User: How can a small helical protein grip a surface where oily methionine, leucine and tyrosine side chains lie among charged ones? The target is a thioredoxin-like fold domain-containing protein from Gammaproteobacteria, and the design is a 94-residue minibinder.

Target sequence: MNQAATWIVATVTALFASAAWADEAPMQPDAATSPYQVLVFWASWCGRCDTVLKDMETLQSDDALSGAAIKAVNLGDGASAREALARKGGDRLQLVVDGQALADRLQVKALPWVVVVNQSGEPVYEPSRQAPPSQVARYVQMDLSLRL

Starting binder: MSRLKRLKEELIRLFRERLEEYRDDEAKAESIRRKIDRIAEIIDELEGASAEDRRKLARLIELAIEAVEAGADLEFAAEEFLRMIEELNEARRR

In silico complex, binder last:
């Protein structure tokens, strides 16, 4: 068994994915291949998360930032997460459920928490360390305007 | 007056007006003032940058003005904006 055989199996899957996407990994890097991701950690019980989620939904509409995918990473709501996200005004954001492991790896210590990561998942900007929730999306917008 | 110079003057004026919030903490006020002065210097340097870099800078200044007008913590806003424009300035020099 060799790398080419494993790669060919993945390539055959990628060719089927290329029939749905581009012939490199989605050319249009879809949200999963964007050069940056904005991870917004939240939970249903977190009232201060509302502002951040709404602001991030507005930021997502900015065409200049289309090189960054914004993901609402839920902590602990399980099957209720989608309904809770809609109630908080972030229902157009991509939802990631069961985000506690990711939060632990990124050392998320409070909610709301926002971190910008690169394609390797490494943090490149962490405005939530000092910025209040009402300002976080603006600092993300500033940072991404620099990077993109 | 160029758009960048107008934006610079507006941002710097807003920062300096809000320094009054720190009249009881002279060390912090002086630290913020130094950052504001350095910001002004870097914006002046970037007036000679490419059209793309000037566009990025103008957008960053607009967002910083909005943050300061919305009551952002001035020390943090100055520190973050300085970091961002230093990165922009360094990137164009490489």
């Amino acid at each position: 068994m060799n790398q080419a055989a494993t790669w060919i199996v993945a390539t055959v899957t990628a060719l089927f994915a290329s029939a749905a996407w581009a012939d490199e990994a989605p050319m249009q890097p879809d949200a999963a291949t964007s050069p940056y991701q904005v991870l917004v950690f939240w939970a249903s019980w977190c009232g201060r998360c509302d502002t951040v989620l709404k602001d991030m939904e507005t930021l997502q509409s900015d065409d200049a930032l289309s090189g960054a995918a914004i993901k609402a990473v839920n902590l602990g709501d399980g099957a209720s997460a989608r309904e809770a996200l809609a109630r908080k005004g972030g229902d157009r954001l991509q939802l990631v459920v069961d985000g506690q492991a990711l939060a632990d790896r990124l050392q998320v210590k409070a909610l709301p928490w926002v971190v910008v990561v690169n394609q390797s998942g490494e943090p490149v900007y962490e405005p939530s360390r000092q910025a209040p929730p009402s300002q976080v999306a603006r600092y993300v917008q500033m940072d991404l305007s620099l990077r993109l | 007056m160029s758009r960048l110079k107008r934006l610079k003057e507006e941002l710097i004026r807003l920062f300096r007006e809000r320094l009054e919030e720190y009249r009881d903490d002279e060390a912090k006020a002086e630290s913020i003032r130094r950052k504001i002065d350095r910001i002004a210097e870097i914006i002046d340097e970037l007036e000679g940058a490419s059209a793309e870099d000037r566009r990025k800078l103008a957008r960053l200044i607009e967002l910083a003005i909005e943050a300061v007008e919305a009551g952002a913590d001035l020390e943090f806003a100055a520190e973050e904006f300085l970091r961002m424009i230093e990165e922009l300035n360094e990137a164009r020099r490489r």

Reply: It has to cover the nonpolar groups without stranding charges away from water or a partner. The binder starts with helices 3 and 4 against a mostly helical site that includes target R138, Y139, M142, D143 and L146. All structures and outcomes here are computed predictions, untested by experiment. Each step mutates the parent, the best binder so far.

User: What does M84R do?

Reply: Predicted affinity decreases sharply. In helix 4, M84 lies against target Y125, M142, D143 and L146, whereas the arginine variant has no reliable binding pose. This parent may struggle to accommodate a charge in that largely nonpolar contact.

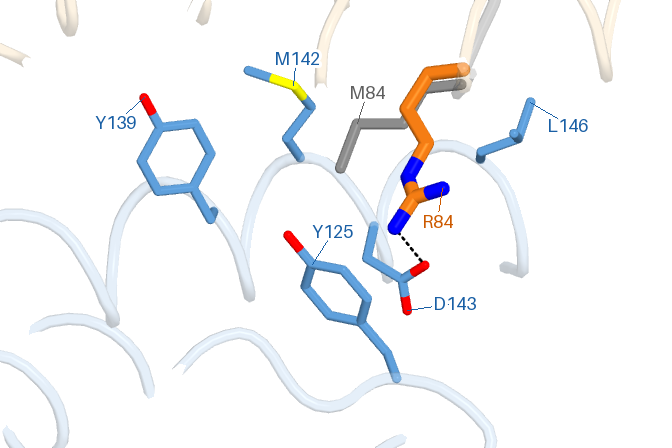
M84R near target Y125, Y139, M142, D143 and L146, with the old side chain gray, the new one orange and target residues blue. In every panel, a dashed line is a polar contact in that particular model; the text counts only contacts that most of the models share.

User: What about L63F, E80Q and F81M?

Reply: They bring a large decrease in predicted affinity. In the parent, L63 on helix 3 touches target Q141 and M142, while on helix 4, E80 hydrogen-bonds to target Y125 and F81 grazes M142. The variant cannot be placed confidently, and no single mutation can be blamed.

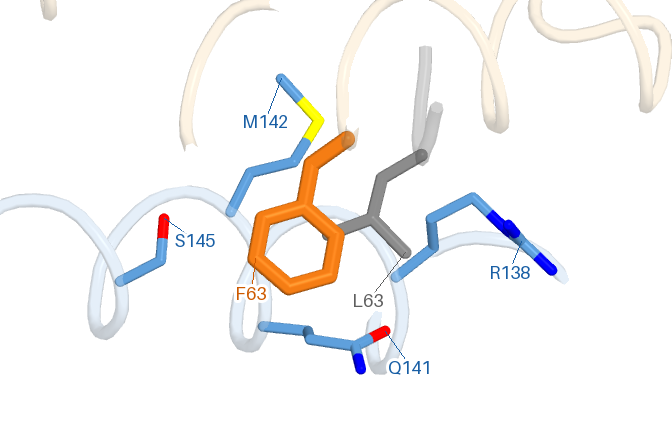
L63F beside target R138, Q141, M142 and S145.

User: And L63D, A64Y and M84F?

Reply: Predicted affinity decreases steeply. All three original residues meet target M142, A64 only faintly, and the variant's pose is uncertain. A charge and two rings could suit that methionine's surroundings poorly.

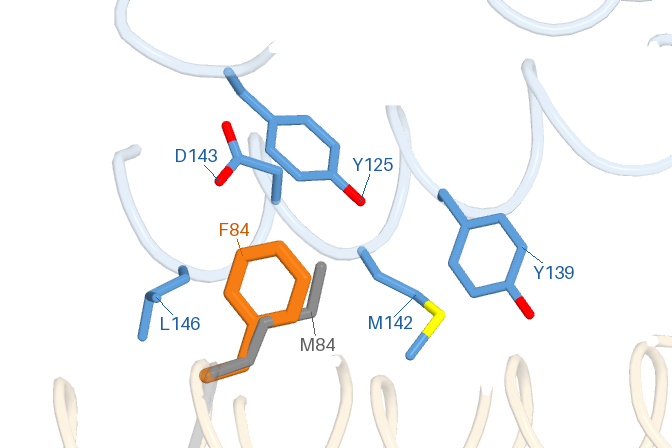
M84F, overlaid on the parent's pose, near target Y125, M142, D143 and L146.

User: How do L63N, E80K and F81V fare?

Reply: Again the decrease in predicted affinity is large, and no dependable pose emerges. The set makes a contact with target M142 polar, reverses the charge beside target Y125 and shrinks F81. Any of these might contribute.

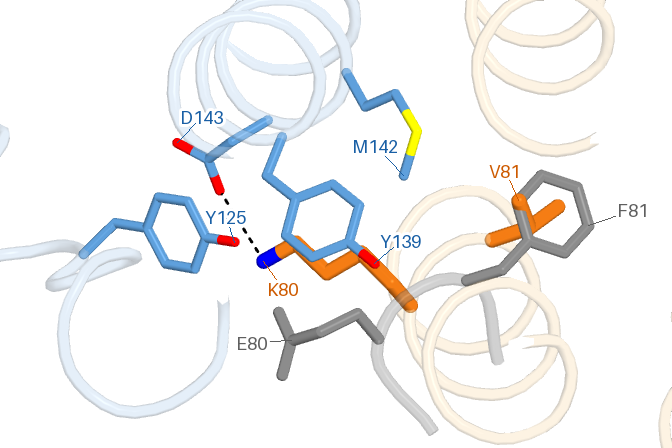
E80K and F81V with target Y125, Y139, M142 and D143.

User: What happens with A72F?

Reply: Predicted affinity increases. The alanine, in a binder loop, scarcely reaches target Q135 and Y139, but phenylalanine rests against both and against R138. Binder L63 also gains contact with R138. The ring probably covers surface that a methyl group leaves open. A72F is carried forward.

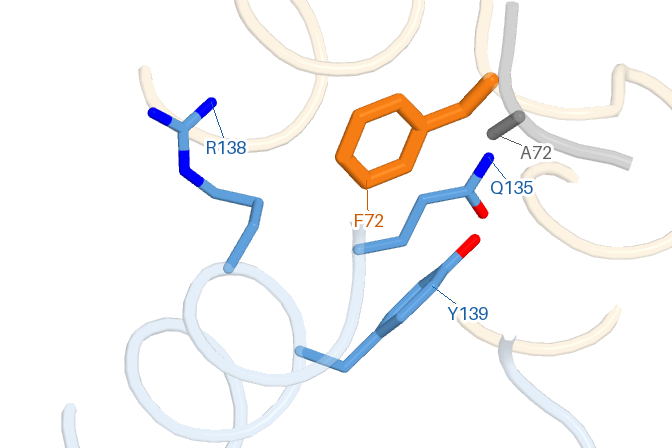
A72F beside target Q135, R138 and Y139.

User: What does A67E do to this parent?

Reply: It greatly decreases predicted affinity. A67 in helix 3 only brushes target R138; glutamate hydrogen-bonds to target Q135 and Y139, and helix 4 picks up contacts too. However, binder L63, E66 and F72 all lose their packing against R138, which may outweigh the new bonds.

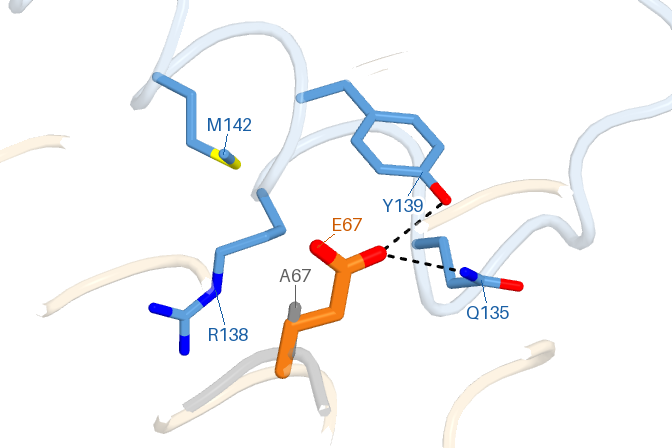
A67E among target Q135, R138, Y139 and M142.

User: And L63E, E66Y and F76I?

Reply: Predicted affinity decreases markedly. E63 forms a salt bridge to target R138 but loses leucine's packing against R138 and Q141, and its backbone hydrogen bond. Y66 touches R138 without glutamate's salt bridge. In helix 4, I76 keeps target A131 and Y139 but loses Q130. The relocated salt bridge apparently cannot cover the combined losses.

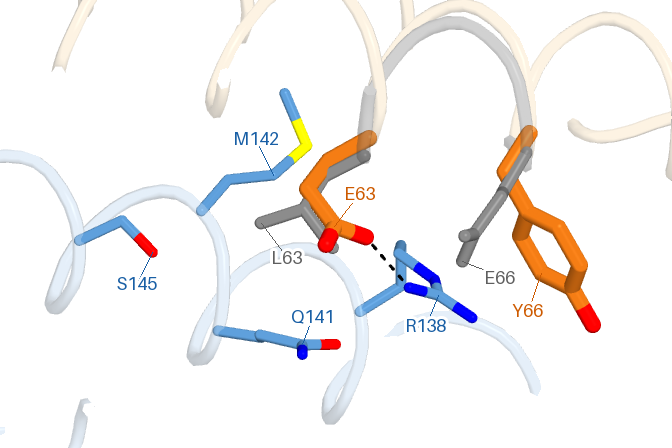
L63E and E66Y with target R138, Q141, M142 and S145.

User: What about K28A, M84R and A91R?

Reply: Predicted affinity is essentially unchanged, so the parent stays. R84 keeps methionine's contacts with target M142 and D143, adding Y125 and a salt bridge to D143. Further along helix 4, R91 makes a new hydrogen bond to the backbone of target L146. Position 28, in helix 2, has no lasting contact either way. Arginine at 84 is therefore tolerable in some settings, though whether F72 or the accompanying mutations make the difference is unresolved.

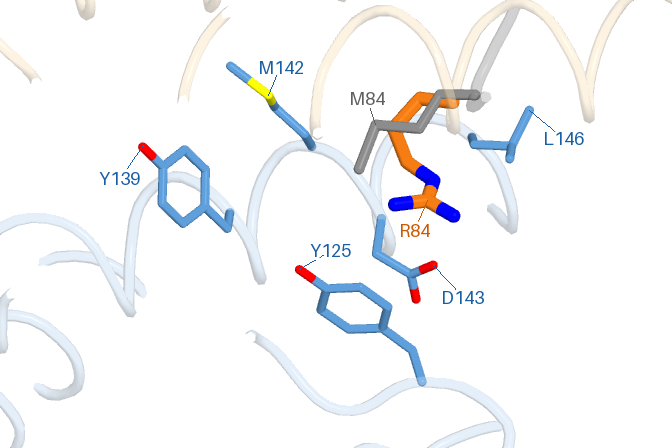
M84R with target Y125, Y139, M142, D143 and L146.

User: How do L60D, E80L and L88M fare?

Reply: There is a large decrease in predicted affinity, with no trustworthy pose. In the parent, L60 and L88 cover target M142 and L146 respectively, and E80 bonds to target Y125. Charging a nonpolar contact and removing a hydrogen-bonding group are both plausible costs.

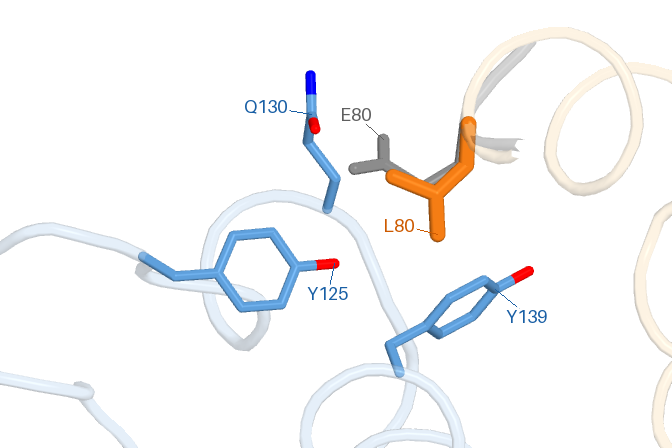
E80L, overlaid on the parent's pose, near target Y125, Q130 and Y139.

User: What happens with A67D?

Reply: Predicted affinity decreases strongly. Aspartate turns a faint contact with target R138 into a salt bridge, but binder E66 stops packing against that arginine. Since both acids fare badly at 67, the cost may lie in crowding another negative charge beside E66.

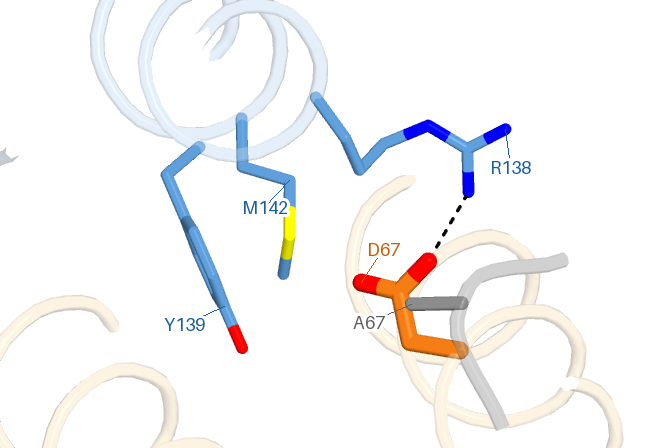
A67D near target R138, Y139 and M142.

User: And A64V, F76D and F81Y?

Reply: This step decreases predicted affinity substantially. V64 reaches target M142 better than alanine does, but Y81 loses its light touch there, and D76 retains little of the ring's contact with target Q130, A131 and Y139. Binder E66 and L88 also lose packing. Losing the F76 ring is a likely contributor, though it is not isolated.

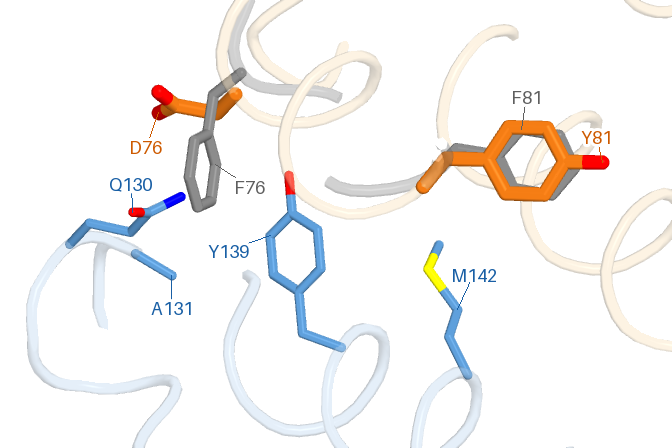
F76D and F81Y with target Q130, A131, Y139 and M142.

User: What does E80K do alone?

Reply: Predicted affinity decreases sharply. Lysine lies against target Y125 and Y139 and forms a salt bridge with D143, but glutamate's hydrogen bond to Y125 disappears. That bond, or the negative charge itself, seems to matter more than the new ion pair.

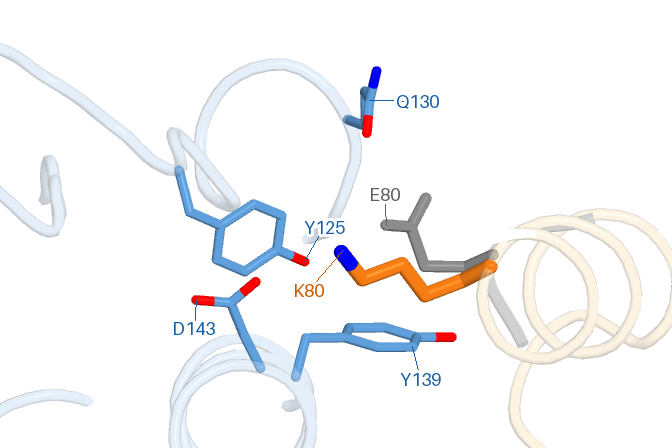
E80K beside target Y125, Q130, Y139 and D143.

User: What about L4I, E47A and A77F?

Reply: Together they increase predicted affinity. A77 in helix 4 hardly meets target Y139, whereas F77 sits against both Y139 and M142. Positions 4 and 47, in helices 1 and 2, make no persistent target contact before or after. The ring is the visible interface change, but its share cannot be separated from theirs. All three mutations join the parent.

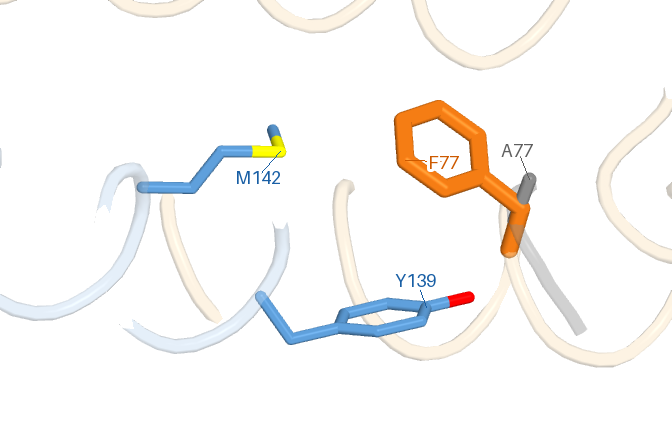
A77F beside target Y139 and M142.

User: How does F72L fare?

Reply: A large decrease in predicted affinity follows. Leucine still touches target Q135, R138 and Y139, and binder M84 gains target Y125. Yet binder L63 and E66 lose packing against R138, and L63 loses its backbone hydrogen bond. The larger, flat ring may support the fit of its neighbours.

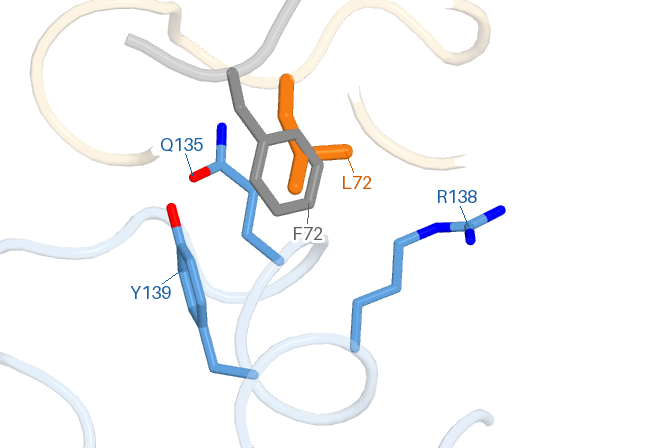
F72L with target Q135, R138 and Y139.

User: And K56M, L63F and F72L?

Reply: Predicted affinity decreases greatly, and the pose is unresolved. Methionine cannot reproduce the hydrogen bond from the K56 side chain, in helix 3, to the backbone of target L146, and F63 adds bulk near target M142. Because F72L is already costly alone, the effect of the other two is unclear.

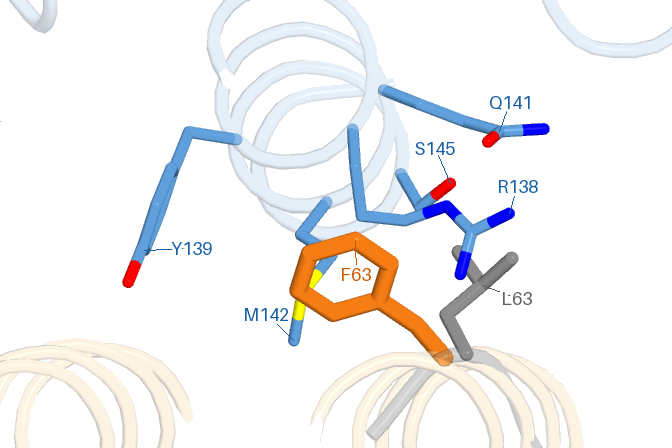
L63F, overlaid on the parent's pose, near target R138, Q141, M142 and S145.

User: What happens with E80D?

Reply: Predicted affinity decreases. Aspartate preserves the hydrogen bond to target Y125 and the contact with Y139, but binder F76 loses Y139, while L63 and E66 lose packing against target R138. Perhaps the shorter acid reaches its partner only by shifting the binder.

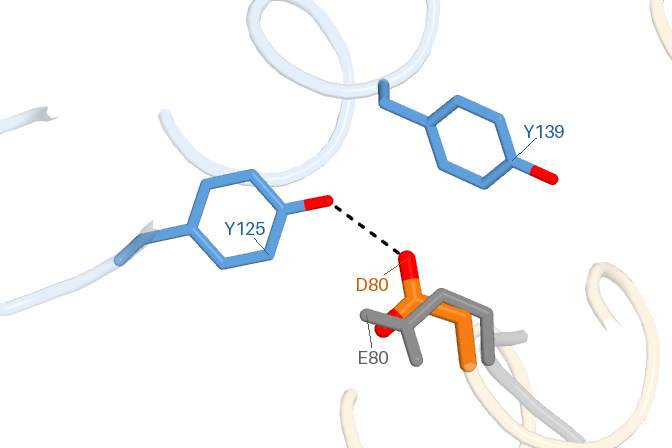
E80D beside target Y125 and Y139.

User: What about F72A, F76E and R92A?

Reply: They decrease predicted affinity. Of the two rings' contacts, A72 keeps only a trace with target Q135, and E76 keeps only Q130. Binder A67 and M84 gain contacts, but L63 and E66 loosen around target R138. Position 92 in helix 4 has no stable contact either way. The contacts do not explain why this costs less than F72L alone.

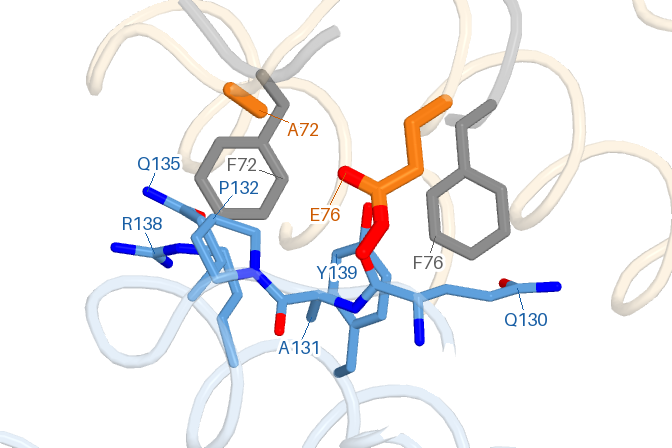
F76E and F72A with target Q130, A131, Q135, R138 and Y139.

User: Which design is best overall?

Reply: The one carrying L4I, E47A, A72F and A77F. Its predicted affinity shows a large increase over the start, and its interface is modelled with confidence.

Final binder: MSRIKRLKEELIRLFRERLEEYRDDEAKAESIRRKIDRIAEIIDELAGASAEDRRKLARLIELAIEAVEAGFDLEFFAEEFLRMIEELNEARRR

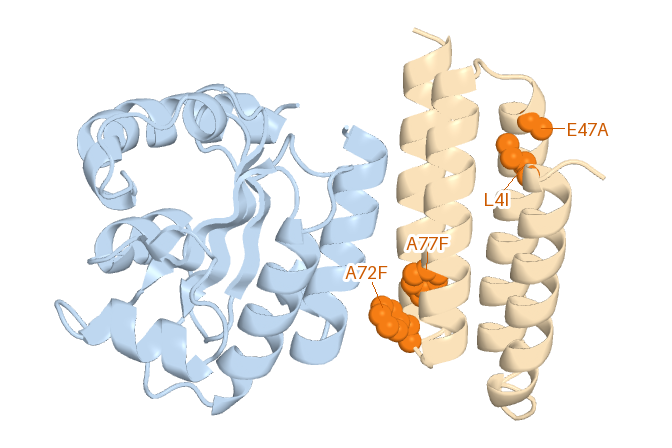
The final complex, with the target pale blue, the binder pale orange and the side chains of L4I, E47A, A72F and A77F as orange spheres.

User: What does this target want from a binder?

Reply: The predictions favor aromatic cover around target Y139, supplied by binder F72, F76 and F77. The evidence is clearest at 72, where phenylalanine outperforms both alanine and leucine; 76 and 77 change only alongside other positions. Next to these rings, the favored design covers target M142 and L146 with nonpolar L60, L63, F81, M84 and L88, although arginine at 84 is tolerated in one combination.

Polar contacts frame that patch. At binder 80, glutamate bonding to target Y125 is preferred to aspartate or lysine. The final model also pairs binder E66 with target R138, binder R59 with target D62, and binder K56 with the backbone of target L146, though none of these is examined alone.

The predictions disfavor acids at binder 67, smaller side chains at 72, and the combinations that put charged or polar groups at 60, 63 or 76, or phenylalanine at 63. They also caution against trading existing contacts for a new salt bridge or hydrogen bond, especially when the packing around target R138 is disturbed.